Side-chain recognition in a minibinder against UPF0235 protein TGRD_618

The target is the bacterial UPF0235 protein TGRD_618.

Target sequence: MIIKVRVIPNSKRNEVVSRVGSILRVKITAPAIEGRANEELCDFLSDFFDVKRSMIFLRKGERGREKTIEVLGRLEEELNEVLDTIP

Starting binder sequence: SREVERLAALFIRFLVFGARRVRELLAALGAESEEGQRILETWLAVAYESRQRIRRARRRGDLRGARELIEEIKAYNRRALGITDAEIRAVEQ

In silico complex, binder last:
């Protein structure tokens, strides 16, 4: 499943805070440091979707706050149910 | 454990239902209102901590811990979000 993510760096905790259209807004504790923020985002998303870290792929946006992430290892229906836990 | 996995799936269903209720409360109170933001922030903290607990229970095969978490999320939905017993039973089906 392909998702788009807007990263909010330098936050108090890692969390998915909202979904605006097809874009997830995700808070990351890492400061606005691209490499570290990317690692922390992918680690967090593997926990959020409950998939192996190797199933999370950063496809686009390595250097920006807007990123394209591919999530594998579970049915799209199951991943969508997890997304529905976002208010 | 298959039962721990079943309870983990049920936990997610309760989070989906709770998130919907939070959205409804925000619409009624105003998304930018103090009360609406307090409800949202509290929900996000509860959801985050609960996800950590269910993930830990799954890794350890902790059936008792998973059952306790299910009862806690049901009570939170009931007490904090005004979700009825009938709605809770429907989620369990």

Nothing here is measured: all structures and all effects on binding are a model's predictions.

The first mutant changes Ala19 to Glu in the starting binder, which serves as the template until a mutant improves on it. The alanine, in helix 1, rests against target Thr85 and Pro87. The predicted loss is large. No reliable binding arrangement emerges, probably because a long, charged side chain cannot replace a snugly fitted methyl group.

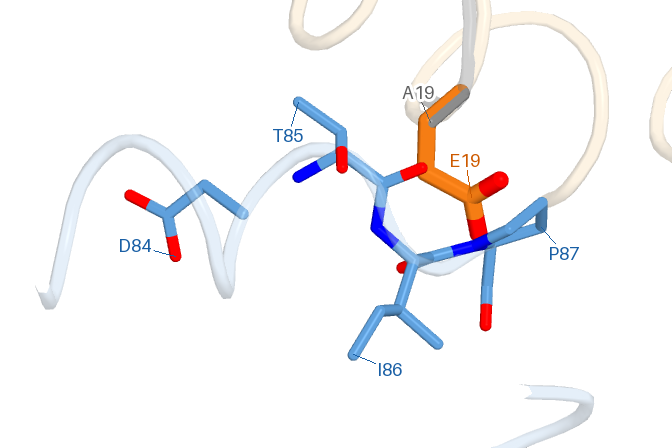
Ala19 to Glu, overlaid on the template's pose near target Asp84, Thr85, Ile86 and Pro87, with the old side chain gray, the new one orange and target residues blue. Dashes in these pictures mark polar contacts in a single prediction; a bond that most other predictions lack is treated as absent in the text.

Arg23 to Pro, a turn further along, replaces a residue that hydrogen-bonds to the backbone of target Ile86. This is computed to be very unfavorable. The binder's placement becomes uncertain; proline cannot donate that bond and probably distorts the helix too.

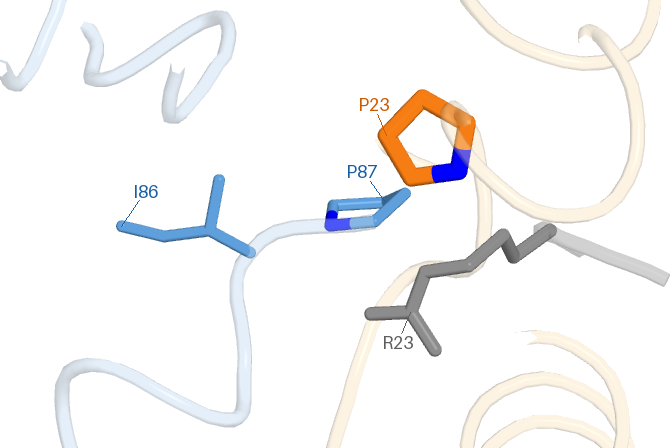
Arg23 to Pro, overlaid on the template's pose near target Ile86 and Pro87.

Leu15 to Thr shortens a helix 1 side chain lying against target Thr85. The modelled interaction gets weaker. Threonine still reaches that residue, and binder Gln52 gains a hydrogen bond to target Asp47, but leucine's larger nonpolar surface probably covers the spot better.

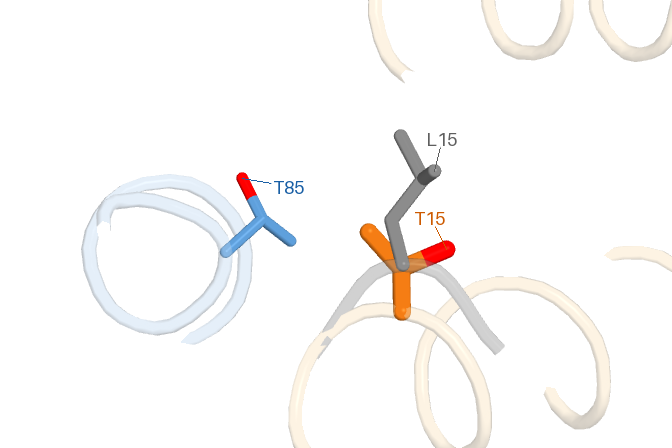
Leu15 to Thr, beside target Thr85.

Ala45 to Glu alters a helix 2 position that has no consistent contact with the target. The result is a predicted gain, and this mutant becomes the template. The glutamate forms a salt bridge with target Arg13, while binder Tyr48 settles against target Arg13 and Glu15. Its length and charge apparently recruit a loop that alanine cannot reach.

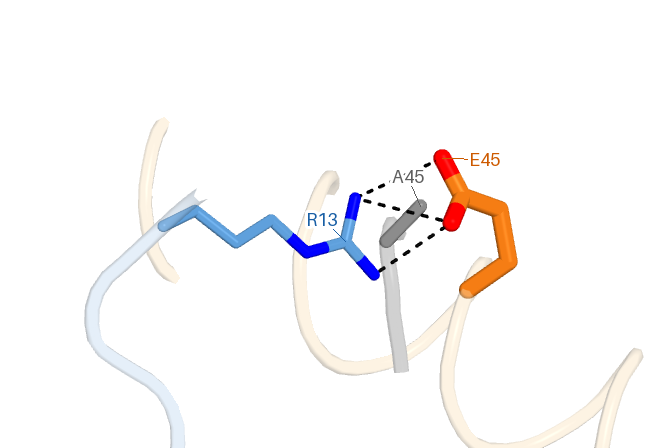
Ala45 to Glu, beside target Arg13.

The next edit is binder Val16 to Gln, where the valine touches target Glu81, Asp84 and Thr85. By the model, this mutant is less likely to bind. Glutamine hydrogen-bonds to the backbone of target Glu81, and other contacts appear, but binder Ile12 and Tyr48 lose their packing. The new polar bonds seem not to repay the altered fit.

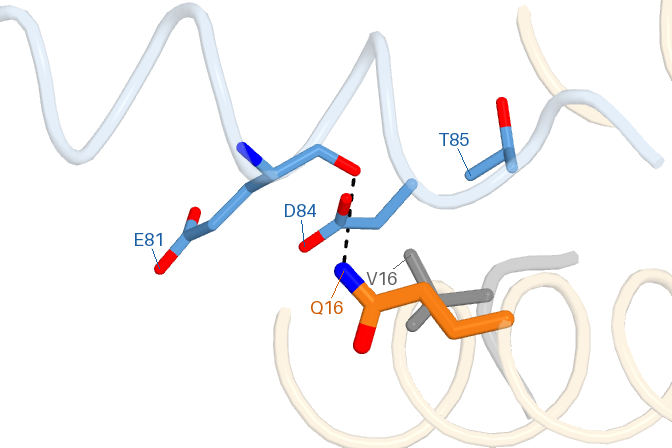
Binder Val16 to Gln, with target Glu81, Asp84 and Thr85.

Leu15 to Gln returns to the leucine covering target Thr85. The edit is expected to hurt badly. The model finds no convincing complex, and together with the threonine result this suggests that the position needs a nonpolar side chain.

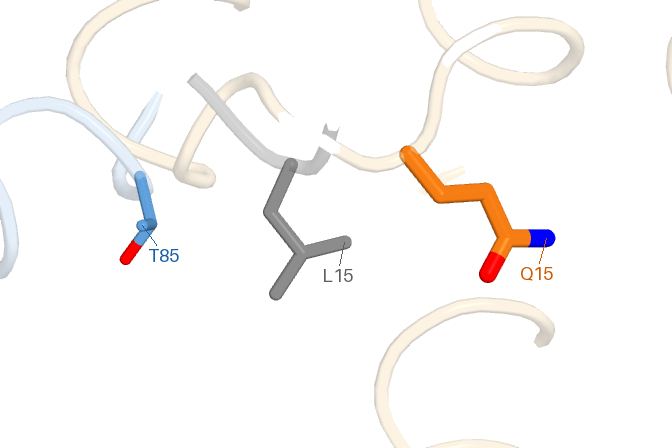
Leu15 to Gln, overlaid on the template's pose near target Thr85.

Trp43 to Tyr exchanges the helix 2 aromatic ring that lies on target Pro87. The modelled interaction gets stronger, and the edit joins Glu45 in the template. Tyrosine keeps the proline contact and adds a hydrogen bond to the backbone of target Thr85. Aromatic faces pair well with proline rings, and the hydroxyl probably supplies an extra anchor.

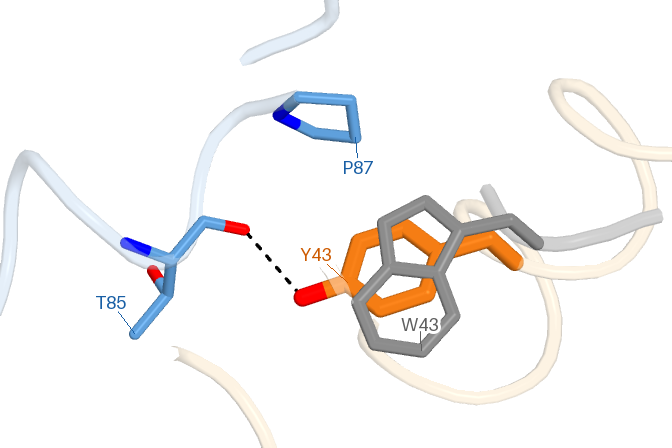
Trp43 to Tyr, with target Thr85 and Pro87.

Glu45 to Phe replaces the salt-bridge partner of target Arg13. A loss is predicted. Although aromatic rings can stack on arginine, this one only grazes it, which supports charge pairing as the source of glutamate's advantage.

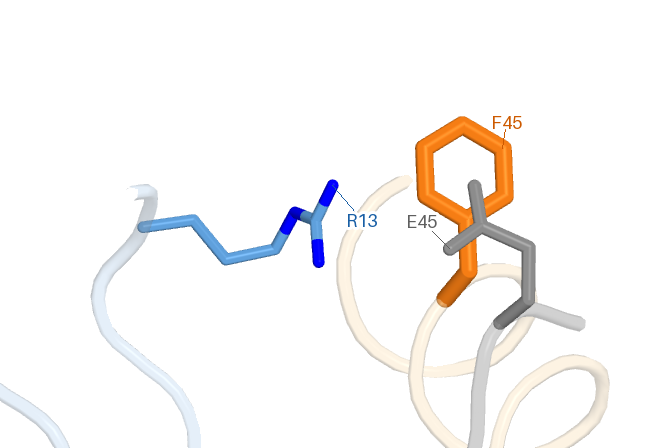
Glu45 to Phe, beside target Arg13.

Tyr43 to Leu puts an aliphatic group where tyrosine meets target Pro87 and the Thr85 backbone. It is computed to be unfavorable. Leucine still touches the proline, which gains binder Leu44 as a neighbor and loses binder Val22. The missing hydrogen bond and aromatic face are the likely costs.

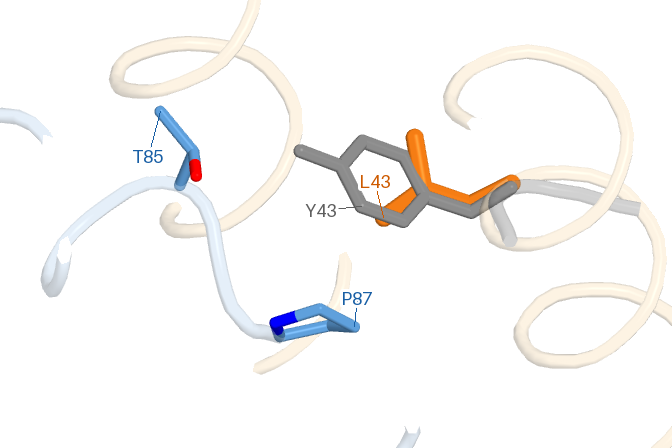
Tyr43 to Leu, with target Thr85 and Pro87.

A double mutant combines Ile12 to His with Leu40 to Tyr; the old residues touch target Glu81 and Pro87, respectively. The modelled interaction gets much weaker. Tyrosine keeps the proline contact and adds packing and a backbone hydrogen bond at target Val17, but histidine only brushes target Thr85, and binder Val16 parts from target Glu81. Looser helix 1 packing may outweigh the new bond, though neither edit can be blamed alone.

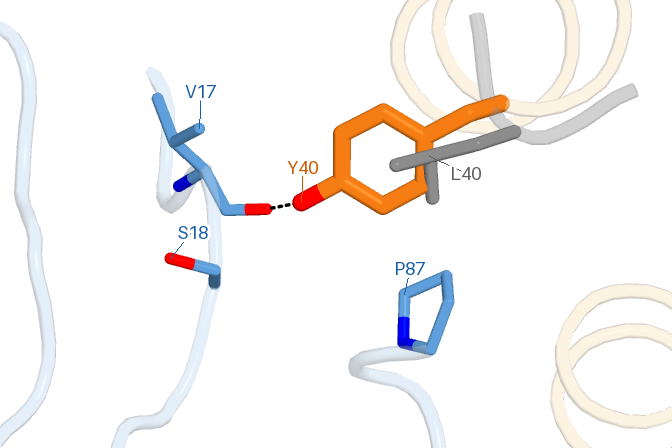
Leu40 to Tyr, with target Val17, Ser18 and Pro87.

Binder Arg13 to Leu comes together with Tyr43 to Met. The arginine hardly reaches target Glu81, whereas the tyrosine engages target Thr85 and Pro87. By the model, this mutant is far less likely to bind. It has no dependable docked position. Methionine lacks tyrosine's ring and hydroxyl, a plausible cause, but the two effects cannot be separated.

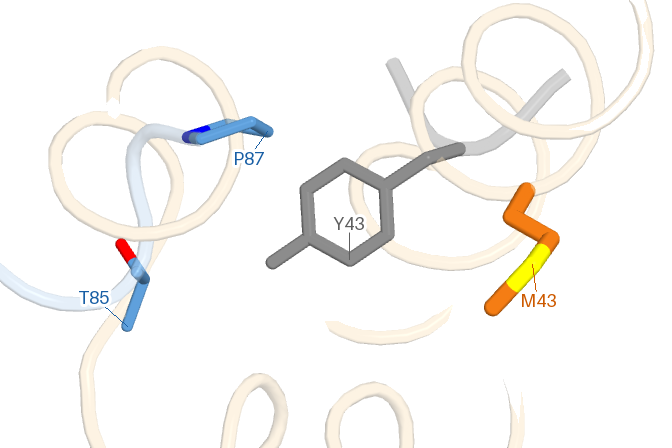
Tyr43 to Met, overlaid on the template's pose near target Thr85 and Pro87.

Ile12 to Asn changes only the residue leaning on target Glu81. This is expected to hurt. Asparagine scarcely meets target Glu81 and Thr85, and binder Val16 and Tyr48 lose packing, although binder Arg55 gains contacts. Isoleucine probably suits the hydrocarbon stem of the target glutamate better than a short amide does.

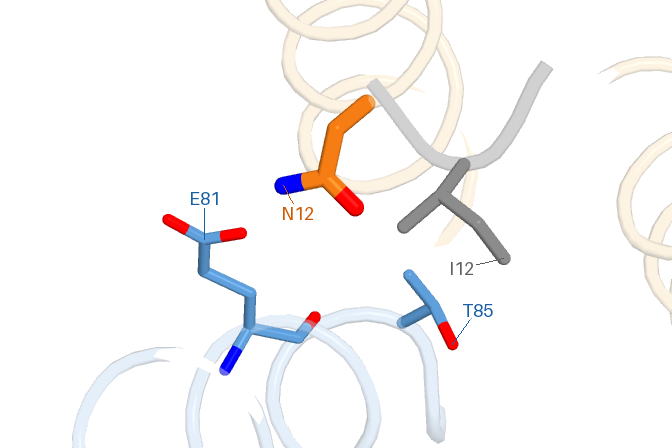
Ile12 to Asn, with target Glu81 and Thr85.

Leu44 to Phe enlarges a helix 2 residue in glancing contact with target Arg13, Glu15, Val16, Val17 and Pro87. A large predicted loss follows. Yet the ring sits against target Val16, Val17 and Pro87, and binder Arg55 gains bonds to target Asp47 and Asp50. These contacts do not explain the result.

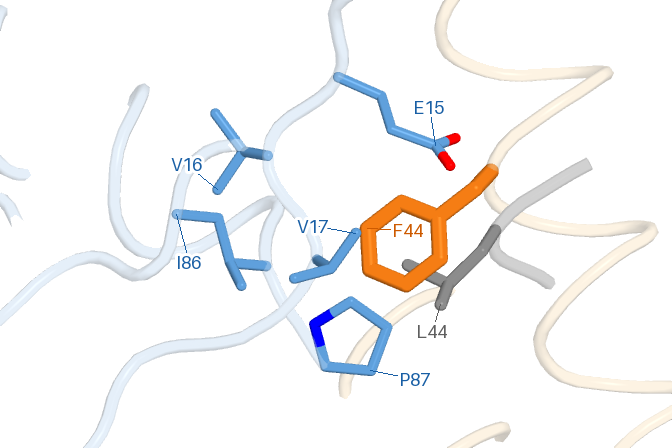
Leu44 to Phe, with target Glu15, Val16, Val17, Ile86 and Pro87.

Ala19 to Ile adds nonpolar bulk where alanine meets target Thr85 and Pro87. It is computed to be strongly unfavorable. Isoleucine touches both, but binder Val22 and Arg23 lose their packing on the proline, and binder Val16 leaves target Glu81. The larger group may wedge helix 1 away, and a size limit would also fit the glutamate result here.

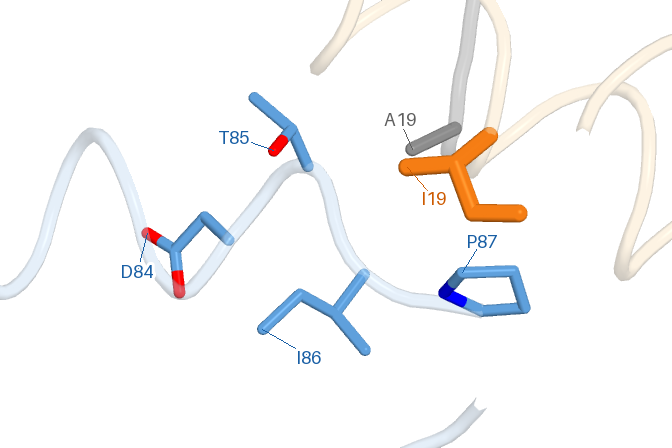
Ala19 to Ile, with target Asp84, Thr85, Ile86 and Pro87.

Phe11 to Arg is paired with Arg55 to Lys. The phenylalanine, in helix 1, has no lasting target contact, while the helix 2 arginine lies against target Asp47. The pair is expected to help, and both edits enter the template. Lys55 keeps that contact and adds a salt bridge to the aspartate, while Arg11 stays off the interface. Binder Ile12 and Leu44 gain packing, and binder Arg51 shifts from target Phe48 to Phe44, giving up a hydrogen bond to target Thr85. The new charge pair may contribute, but neither edit is tested alone.

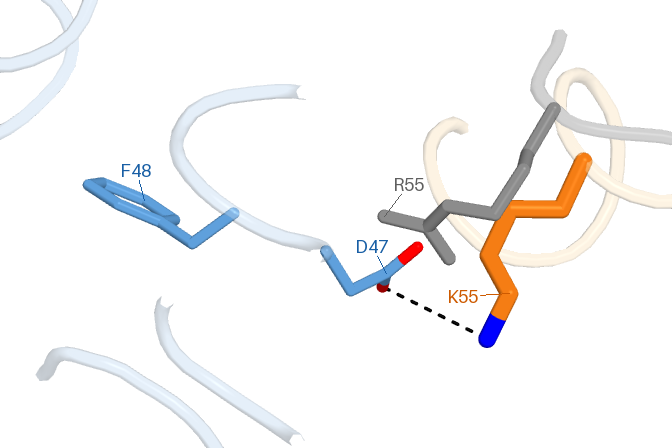
Arg55 to Lys, with target Asp47 and Phe48.

Tyr43 to Trp and Tyr48 to Leu replace two helix 2 tyrosines, the first on target Thr85 and Pro87, the second on target Arg13. The modelled interaction gets far weaker. Tryptophan keeps the proline contact without the backbone hydrogen bond, and leucine all but loses the arginine. The earlier comparison at position 43 suggests that tryptophan accounts for some of the loss; leucine's share is uncertain.

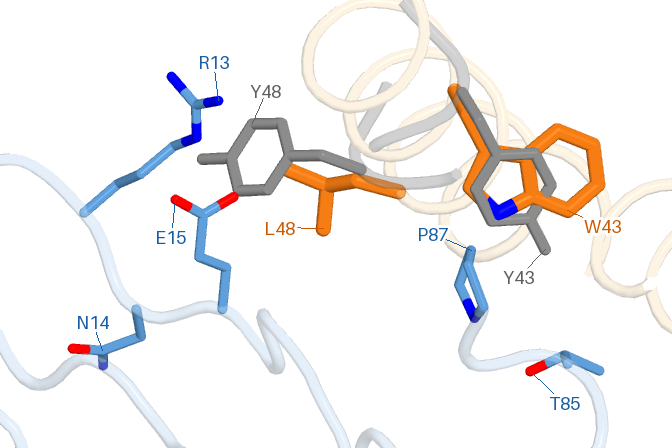
Tyr43 to Trp and Tyr48 to Leu, with target Arg13, Asn14, Glu15, Thr85 and Pro87.

Tyr43 to Asn and Tyr48 to Ser put small polar groups in place of the same rings, which cover target Thr85, Pro87 and Arg13. The predicted loss is severe. The model cannot place the binder with confidence, presumably because these short side chains supply neither the reach nor the surface of tyrosine.

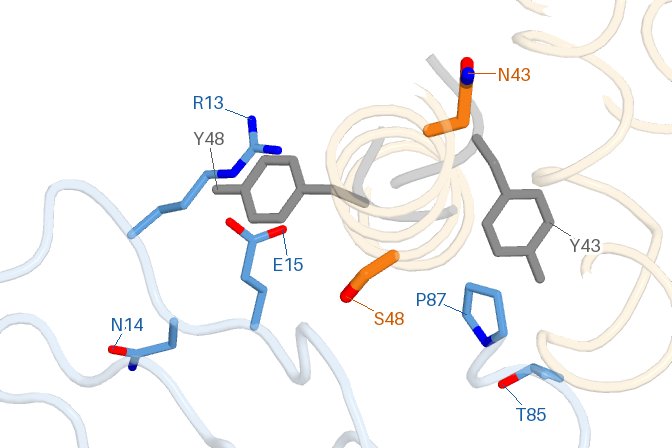
Tyr43 to Asn and Tyr48 to Ser, overlaid on the template's pose near target Arg13, Asn14, Glu15, Thr85 and Pro87.

Leu44 to Trp alters a leucine that now rests on target Val17 and Pro87. Binding becomes less likely, by the model. Tryptophan contacts target Val16, Ile86 and Pro87, while binder Tyr48 comes away from target Arg13. Shape may matter more than size alone, since the smaller phenylalanine brings a greater loss, albeit in an earlier template.

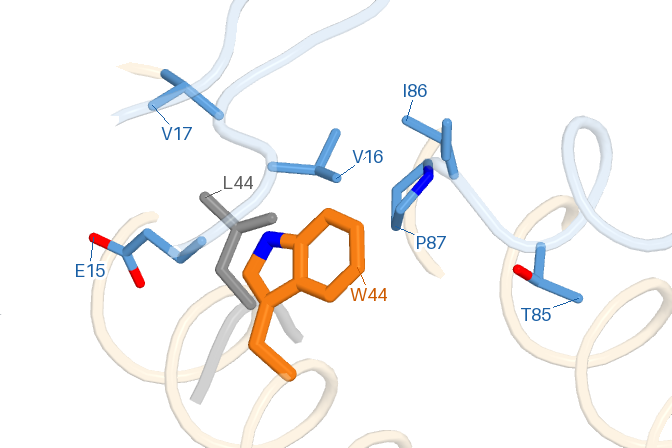
Leu44 to Trp, with target Glu15 through Val17 and Thr85 through Pro87.

Tyr48 to Phe accompanies Arg79 to Glu. The tyrosine lies against target Arg13, and binder Arg79, in helix 3, has no regular target partner. The modelled interaction is essentially unchanged, and the template is retained. Phenylalanine keeps the arginine contact and Glu79 stays off the interface, suggesting that the ring matters more than the hydroxyl at position 48.

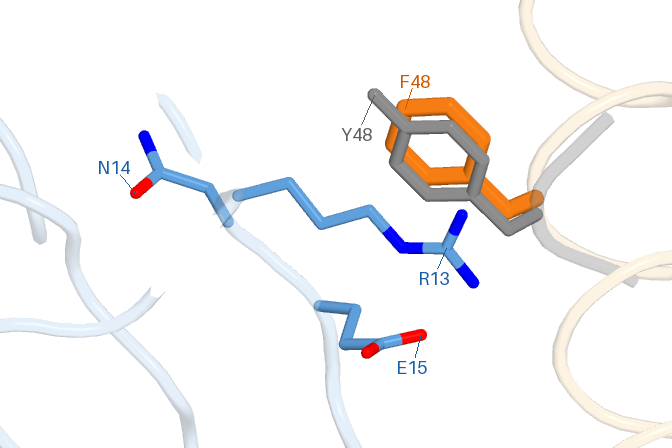
Tyr48 to Phe, with target Arg13, Asn14 and Glu15.

The best design overall carries Phe11 to Arg, Trp43 to Tyr, Ala45 to Glu and Arg55 to Lys. By the model, it is far more likely to bind than the starting binder, and its interface is predicted with confidence.

Final binder sequence: SREVERLAALRIRFLVFGARRVRELLAALGAESEEGQRILETYLEVAYESRQRIKRARRRGDLRGARELIEEIKAYNRRALGITDAEIRAVEQ

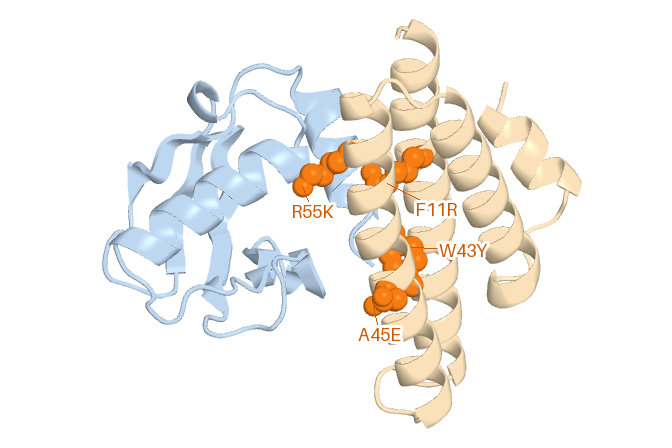
The final complex, with the target pale blue, the binder pale orange and the side chains that differ from the start as orange spheres.

The predictions favor a close, largely nonpolar fit around the target stretch from Glu81 to Pro87. Binder helix 1 provides it through Ile12, Leu15, Val16, Val22 and a small Ala19, with Arg23 bonding to the target backbone. From helix 2, Leu40, Tyr43 and Leu44 help surround the target proline. Tyrosine is the best residue tried at position 43, probably because it combines ring packing with a backbone hydrogen bond.

Around this center, the predictions favor complementary charges. Binder Glu45 and an aromatic ring at position 48 meet target Arg13, while binder Arg51, Lys55 and Arg58 pair with target Asp47 and Asp50. The model disfavors polar residues at binder positions 12, 15 and 16, larger ones at 19, proline at 23 and aromatic rings at 44. An added hydrogen bond appears worthwhile mainly when the surrounding packing is preserved.